# Minibinder design against a 3-hydroxyacyl-CoA dehydrogenase C-terminal domain-containing protein

The target was a 3-hydroxyacyl-CoA dehydrogenase C-terminal domain-containing protein from Obtectomera.

Target sequence: MYPNYEKNGDASAKDIDVAMKLGAGIPMGPLELADFTGLDTKQAILNVMLQTTGDPVFKPIPLLDKMVKEGKYGRKTGEGIYNY

Starting binder: PIFSEEIKKYFEDEKEEVEELLKEMGIKDEEDIEDFYKVLYRLHVMLGLSPEEAVKTLRKIYEEPKKRVGNLKNPAKFIRKLALVMRIAFINL

Structure prediction before any mutation:
Amino acid sequence: MYPNYEKNGDASAKDIDVAMKLGAGIPMGPLELADFTGLDTKQAILNVMLQTTGDPVFKPIPLLDKMVKEGKYGRKTGEGIYNY
Amino acid sequence: PIFSEEIKKYFEDEKEEVEELLKEMGIKDEEDIEDFYKVLYRLHVMLGLSPEEAVKTLRKIYEEPKKRVGNLKNPAKFIRKLALVMRIAFINL
């Protein structure tokens, strides 16, 4: 029995990764990949794009900023979007 | 985004199939349609999919939750979450 959706009918991070893995046939979901790459690395790249272009679309979302501020960078720290 | 009309033009040959999928999902609001096209474009960029393949792939991604729980309560919210997830995972040009 999988996946379990949030109690209000919304997709969780894991539900999104499963939908992407099975629907797109990719070996790793995008959030798993972000944890593998490093959320600090993703944040740094987005901030460079924001600085270079001035386009607010590149501003990191609050969740990303929060996780990086808390030291949750992904696999390399044992915590990110997922726990390892 | 500044290029939303350009993204829609990129998928113009798939317009009928895109409109069918949007109707199936009940997506009518302009902001939600924009998020839908952002997801399509990111599938194209991320996976190297043609426009046709990107639309088919998004349909498959949407169908996975339906296989398990039936219709999603809020497909537009599902698409919005995909768009946000892809911003975290990938960098757009």

All structures and binding changes described here were predicted by computer, and none was measured.

## Design 1: L84E, I91P

In the starting binder, L84 in helix 5 grazed the target's I61, and I91 in the C-terminal loop rested on the target's I45. Replacing them with glutamate and proline improved predicted binding, and this design became the running best.

P91 lay against the target's K42, I45 and L46, while E84 still only grazed its I61. The binder's R87 gained contact with the target's V57 but lost a hydrogen bond to its K59 backbone. A rigid, nonpolar ring may have suited the greasy helix face, although the substitutions were not tested separately.

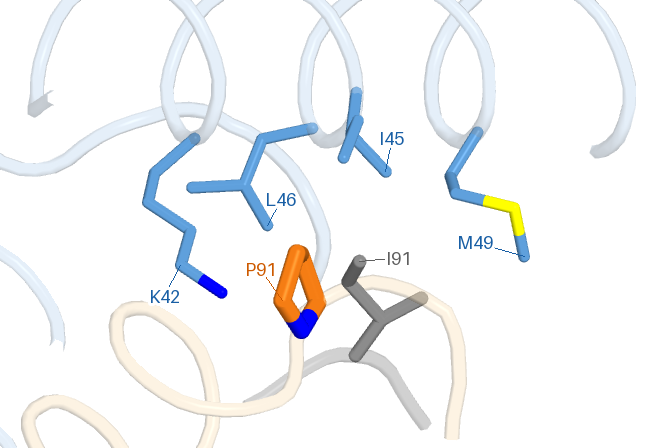
I91P beside the target's K42, I45, L46 and M49, with the old side chain in gray, the new one in orange and target residues in blue. Dashes in these pictures mark polar contacts in a single prediction; the text follows the consensus of the predictions, so the two can differ.

## Design 2: E64A

The binder's E64, in helix 4, leaned on the target's A19 and L22. Trimming it to alanine was computed to be unfavorable, so design 1 stayed the running best.

A64 kept A19 but no longer reached L22. The glutamate's carbon stem had probably provided useful cover for that leucine.

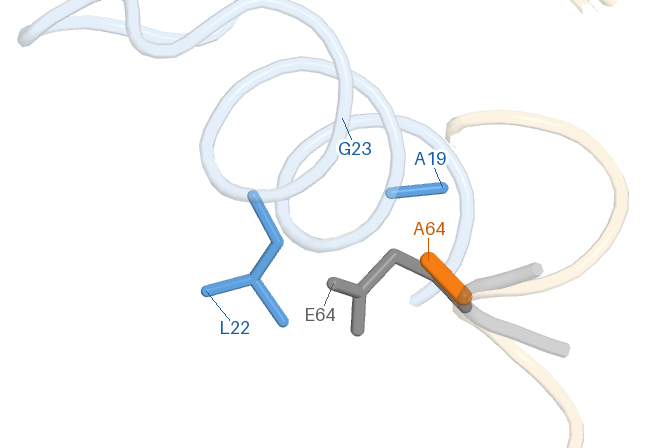
E64A with the target's A19, L22 and G23.

## Design 3: L47Y, K60H, I61Q, L82F

The binder's L47, in helix 3, brushed the target's A24. In helix 4, K60 met the target's G23 and I61 covered its A19, M20 and G23, while L82 in helix 5 touched its I16 and M20. Predicted binding was greatly reduced, and the substitutions were dropped.

The model could not place this binder reliably. A polar glutamine on a nonpolar patch, or crowding by the new rings, might have been responsible.

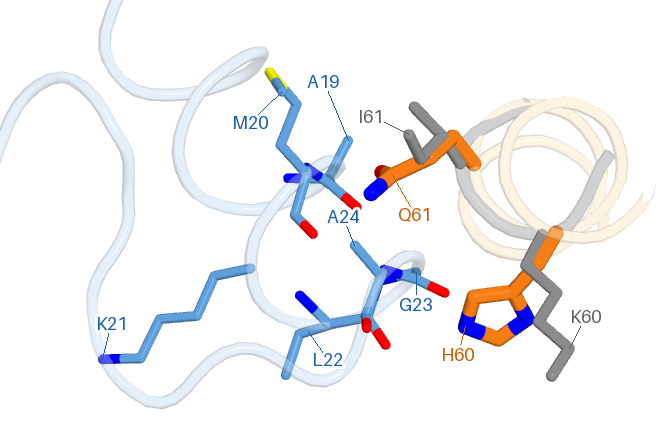
I61Q and K60H, laid onto the earlier design's pose, near the target's A19, M20, L22, G23 and A24.

## Design 4: I88V

In helix 5, the binder's I88 contacted the target's L31 and I61. With valine there, predicted binding was essentially unchanged, and design 1 remained the running best.

V88 kept both partners, suggesting that the smaller branched side chain was enough in this setting.

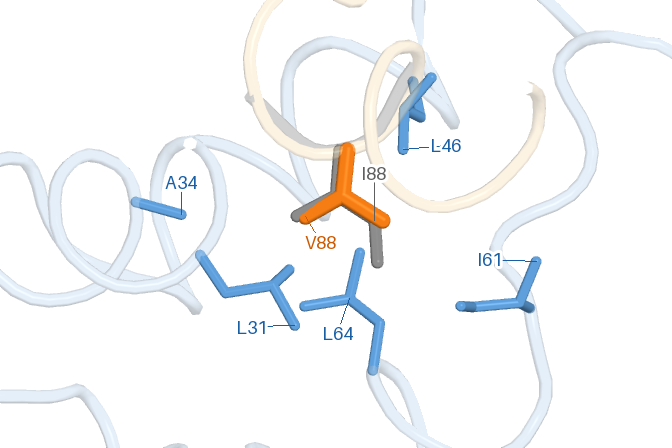
I88V among the target's L31, A34, L46, I61 and L64.

## Design 5: K60Y, F78L, I88D, P91Q

The binder's K60 sat against the target's G23, and F78 in helix 5 against its A11 and I16. I88 met the target's L31 and I61, and P91 its K42, I45 and L46. The combination was computed to be strongly unfavorable and was discarded.

No trustworthy binding arrangement emerged. Aspartate and glutamine replaced nonpolar residues that faced mostly hydrophobic surface, a plausible cause, though the other substitutions could have contributed.

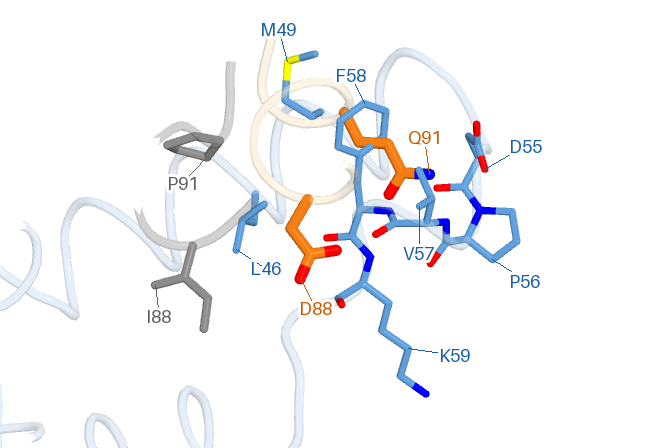
P91Q and I88D, laid onto the earlier design's pose, near the target's L46, M49, V57, F58 and K59.

## Design 6: E64A, P65L, V69K, N92D

Along binder helix 4, E64 touched the target's A19 and L22, P65 its Y5, and V69 its Y5 and E6. N92, in the C-terminal loop, skimmed the target's I45 and M49. Together the substitutions improved predicted binding, making this the running best.

L65 now covered the target's A11, D15 and A19, and K69 formed a salt bridge with its D15. A64 again touched only A19, and D92 stayed peripheral. The binder's R68 also gained contact with D15, and E84 hydrogen-bonded to the target's Y5, while F78 lost the target's I16.

Since E64A alone had been computed to be unfavorable, the gain probably came from the other substitutions. Positive charge beside D15 and a leucine better suited than proline to a helix were both plausible contributors.

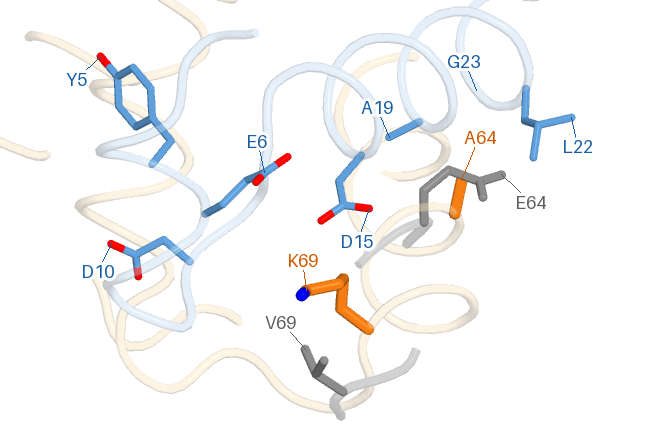
V69K and E64A with the target's Y5, E6, D10, D15, A19 and L22.

## Design 7: L72I

The binder's L72, in the loop between helices 4 and 5, had no stable contact with the target. Isoleucine left predicted binding about the same, and design 6 remained the running best.

I72 also stayed off the target, as might be expected for so conservative a swap. The hydrogen bond from the binder's E84 to the target's Y5 disappeared without evident cost.

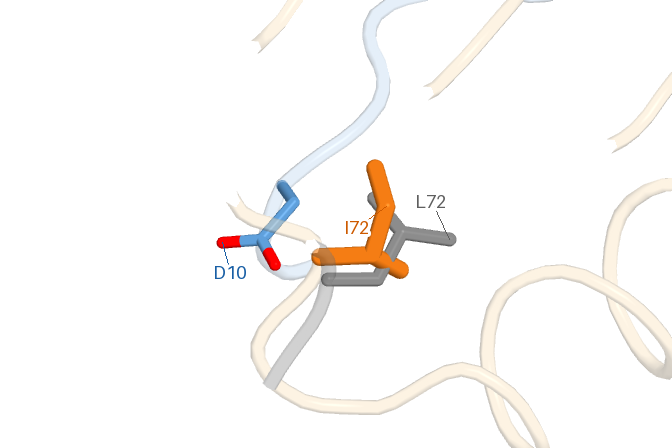
L72I near the target's D10.

## Design 8: R68P, K77R, E84Y, I88V

The binder's R68, in helix 4, touched the target's V18 and formed a salt bridge with its D15. In helix 5, K77 paired with the target's D10, E84 hydrogen-bonded to its Y5, and I88 met its I61. These substitutions sharply reduced predicted binding and were not kept.

The binder's placement became uncertain. R68P was a reasonable suspect, because proline both removes the charge and disrupts helical hydrogen bonding, but it was not tested alone.

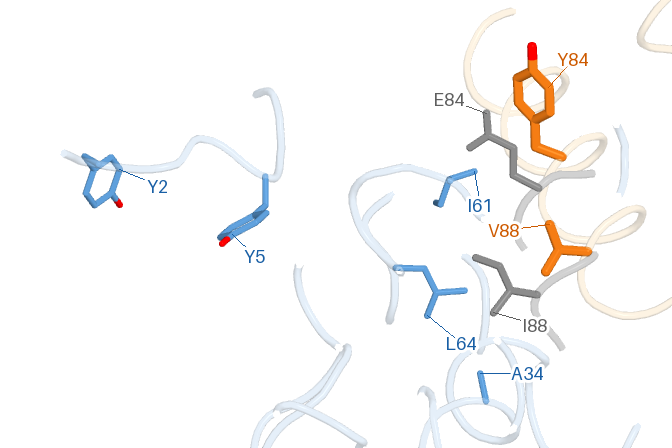
I88V and E84Y with the target's Y2, Y5, A34, I61 and L64.

## Design 9: P1G, I61S, K81E, F90M

The binder's N-terminal P1 touched the target's T53, and I61 covered its A19, M20 and G23. K81, in helix 5, lay against the target's Y5 and I16 and hydrogen-bonded to its A11 backbone. F90, in the C-terminal loop, met the target's L33. The set was computed to be highly unfavorable, leaving design 6 in place.

The prediction settled on no dependable complex. Serine may have left the nonpolar patch uncovered, and E81 would have brought negative charge near the target's D10.

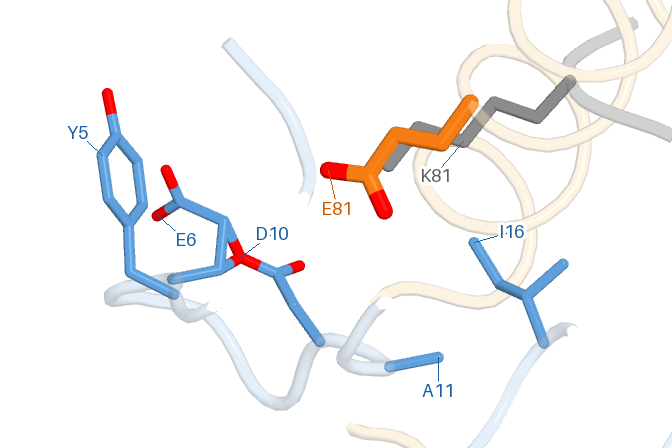
K81E with the target's Y5, E6, D10, A11 and I16.

## Design 10: L47F, L65M, K69M, K81A

The binder's L47 grazed the target's A24 and I26, L65 covered its A11, D15 and A19, and K69 paired with its D15. K81 engaged the target's Y5, I16 and A11 backbone. Predicted binding was much reduced, and nothing was carried forward.

F47 reached the target's M20 and I26, and M65 added its I16. However, M69 touched D15 without a salt bridge, and A81 only brushed the target's N8 and I16. The extra hydrophobic contact apparently did not make up for removing the lysines.

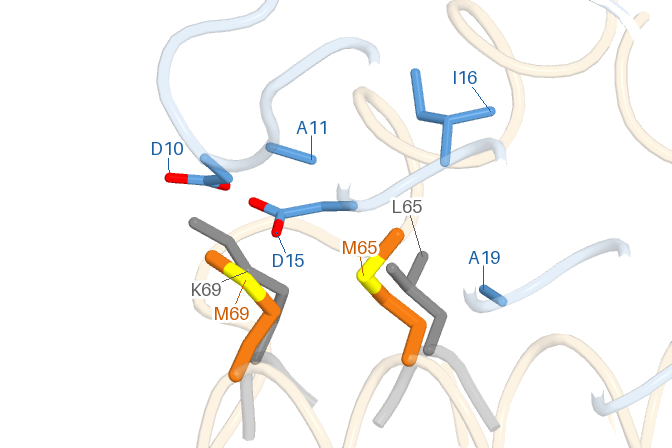
L65M and K69M with the target's D10, A11, D15, I16 and A19.

## Design 11: V85A

In helix 5, the binder's V85 sat against the target's I16, P30 and L31. Alanine here was computed to be favorable, and the design became the running best.

A85 kept P30 and L31 but lost I16, and the binder's E84 lost its hydrogen bond to the target's Y5. These losses did not explain the gain. Alanine may have fitted a tight space better, and it generally stabilizes helices more than valine does.

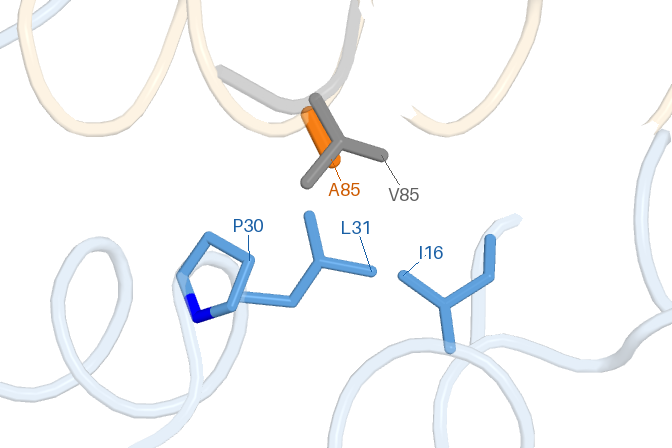
V85A against the target's I16, P30 and L31.

## Design 12: R68L, K81R

The binder's R68 touched the target's V18 and paired with its D15, while K81 lay against the target's Y5 and shared a backbone hydrogen bond with it. The pair of substitutions reduced predicted binding, so design 11 stayed the running best.

L68 retained only V18. R81 touched the target's Y5 and I16 and made hydrogen bonds involving its Y2 and A11. Losing the D15 salt bridge may have outweighed these additions.

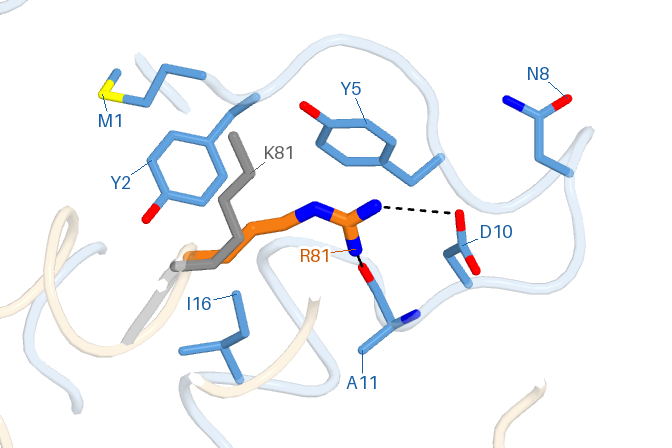
K81R with the target's Y2, Y5, D10, A11 and I16.

## Design 13: P1Y, M46W, R87V, P91V

Neither the binder's P1 nor its M46, in helix 3, held a consistent target contact. R87 in helix 5 touched the target's L46, V57 and F58, and P91 its K42, I45 and L46. The result was computed to be unfavorable, and the design was set aside.

Y1 stayed clear of the target, W46 reached its V57, and V87 met its L46 and I61. V91 kept only the target's I45, and the binder's F90 lost the target's L33. A looser fit of the C-terminal loop was one possible explanation.

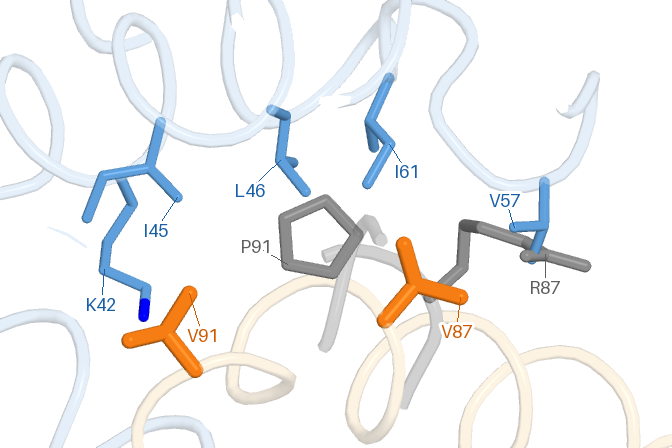
P91V and R87V, with the old binder laid onto the new pose, beside the target's K42, I45, L46, V57 and I61.

## Design 14: L72E, I88V

The binder's L72 made no lasting target contact, while I88 touched the target's K42 and I61. Predicted binding was substantially reduced, and design 11 remained the running best.

E72 grazed the target's A11, V88 kept only the target's I61, and the binder's L65 lost A11. Because I88V had been neutral in design 4, suspicion fell on the new negative charge near the target's D10. The binder had changed since that test, however, so valine could also have mattered.

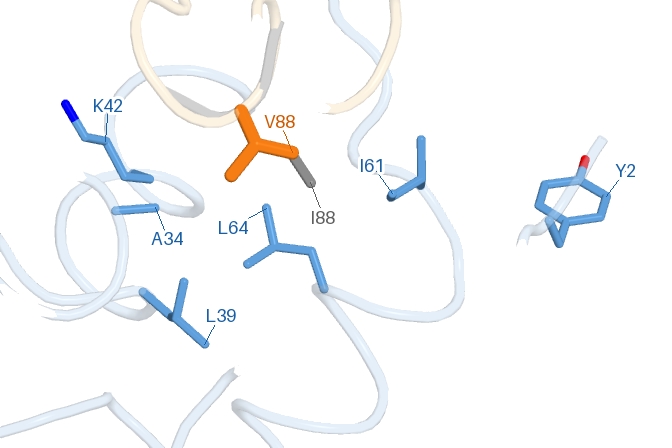
I88V with the target's A34, L39, K42, I61 and L64.

## Design 15: K69L, D92A

The binder's K69 formed a salt bridge with the target's D15, and D92 rested on its M49. Removing both charges was computed to be unfavorable, and neither substitution was retained.

L69 still touched D15 but could not pair with its charge, and A92 lost steady contact with the target. As in design 10, the result was consistent with a useful salt bridge at position 69, without isolating it.

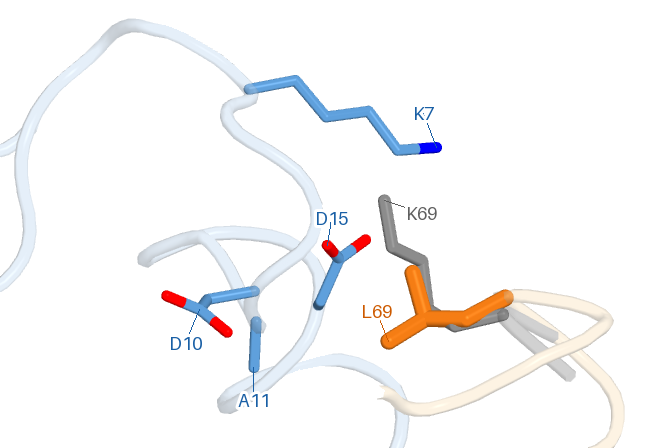
K69L with the target's K7, D10, A11 and D15.

## Design 16: F36V, L72I

The binder's F36, in helix 3, and its loop residue L72 both lacked steady contact with the target. With valine and isoleucine in their places, predicted binding was improved, and this became the running best.

Neither new residue engaged the target. The binder's R87 traded contact with the target's V57 for its I61 and hydrogen-bonded to its K59 backbone. L72I had been neutral in an earlier background, so F36V may have acted through the binder's own packing, but the contacts offered no clear explanation.

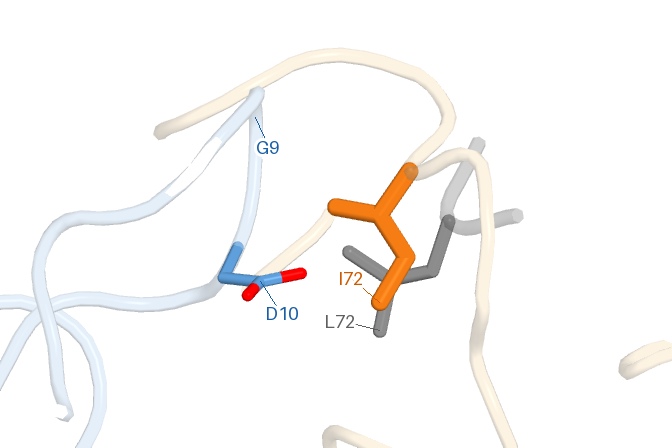
L72I near the target's G9 and D10.

## Design 17: F3H, T57F, A85L, A89Y

The binder's F3, in helix 1, had no regular target partner, and T57 in helix 4 touched the target's A24. In helix 5, A85 met the target's P30 and L31, while A89 met its P30 and shared a backbone hydrogen bond with its K42. The substitutions were computed to be very unfavorable and were dropped.

The model found no convincing way to seat this binder. Large side chains had replaced small ones at close contacts, so crowding was a likely cause, in keeping with design 11.

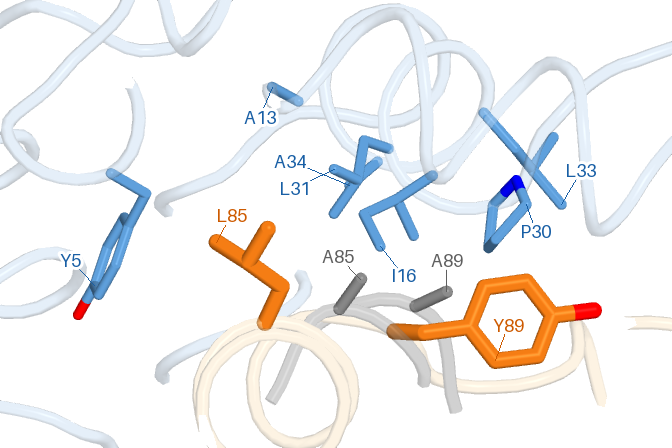
A85L and A89Y with the target's I16, P30, L31, L33 and A34.

## Design 18: I61V

The binder's I61 covered the target's A19, M20 and G23. Shortening it to valine left predicted binding effectively unchanged, and the substitution was not adopted.

V61 kept the same partners, and the binder's L47 gained contact with the target's I26. Either branched hydrophobic residue appeared adequate here.

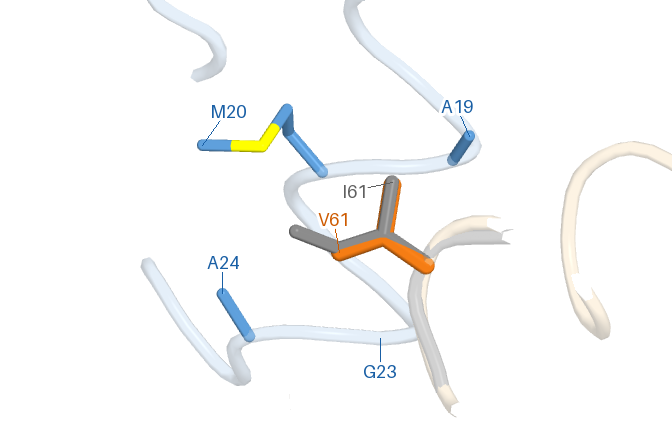
I61V against the target's A19, M20, G23 and A24.

## The final design

Design 16 was the best overall, with a confidently modelled interface and greatly improved predicted binding over the start. It carried F36V, E64A, P65L, V69K, L72I, L84E, V85A, I91P and N92D.

Final sequence: PIFSEEIKKYFEDEKEEVEELLKEMGIKDEEDIEDVYKVLYRLHVMLGLSPEEAVKTLRKIYEALKKRKGNIKNPAKFIRKLAEAMRIAFPDL

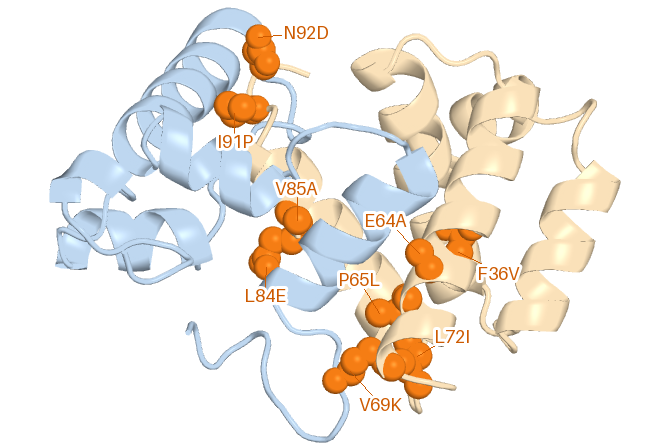
The whole final complex, with the target in pale blue, the binder in pale orange and side chains that differ from the start as orange spheres.

## What the target wanted from a binder

Binder helices 4 and 5 and the C-terminal loop carried the modelled interface. The predictions favored nonpolar cover for the target's A19, M20 and G23, supplied by isoleucine or valine at binder position 61, with L82 also meeting M20. Against the target's P30 and L31 they favored small residues, with alanine preferred over valine at 85 and retained at 89. The best designs also kept a branched hydrophobic residue at 88 against the target's I61, F90 against its L33, and P91 against its K42, I45 and L46.

Around the target's acidic residues, the predictions favored positive charge: binder R68 and K69 paired with D15, and K77 with D10. The best designs also retained K81 beside the target's Y5 and R87 beside its V57–I61 loop.

The predictions argued against polar residues at binder positions 61, 88 and 91, bulk at 57, 85 and 89, proline at 68, and acidic residues at 72 or 81. They also disfavored trading the charges at 68 and 69 for hydrophobic contact. These cautions came from designs with several substitutions, so they were less certain than the single-substitution results.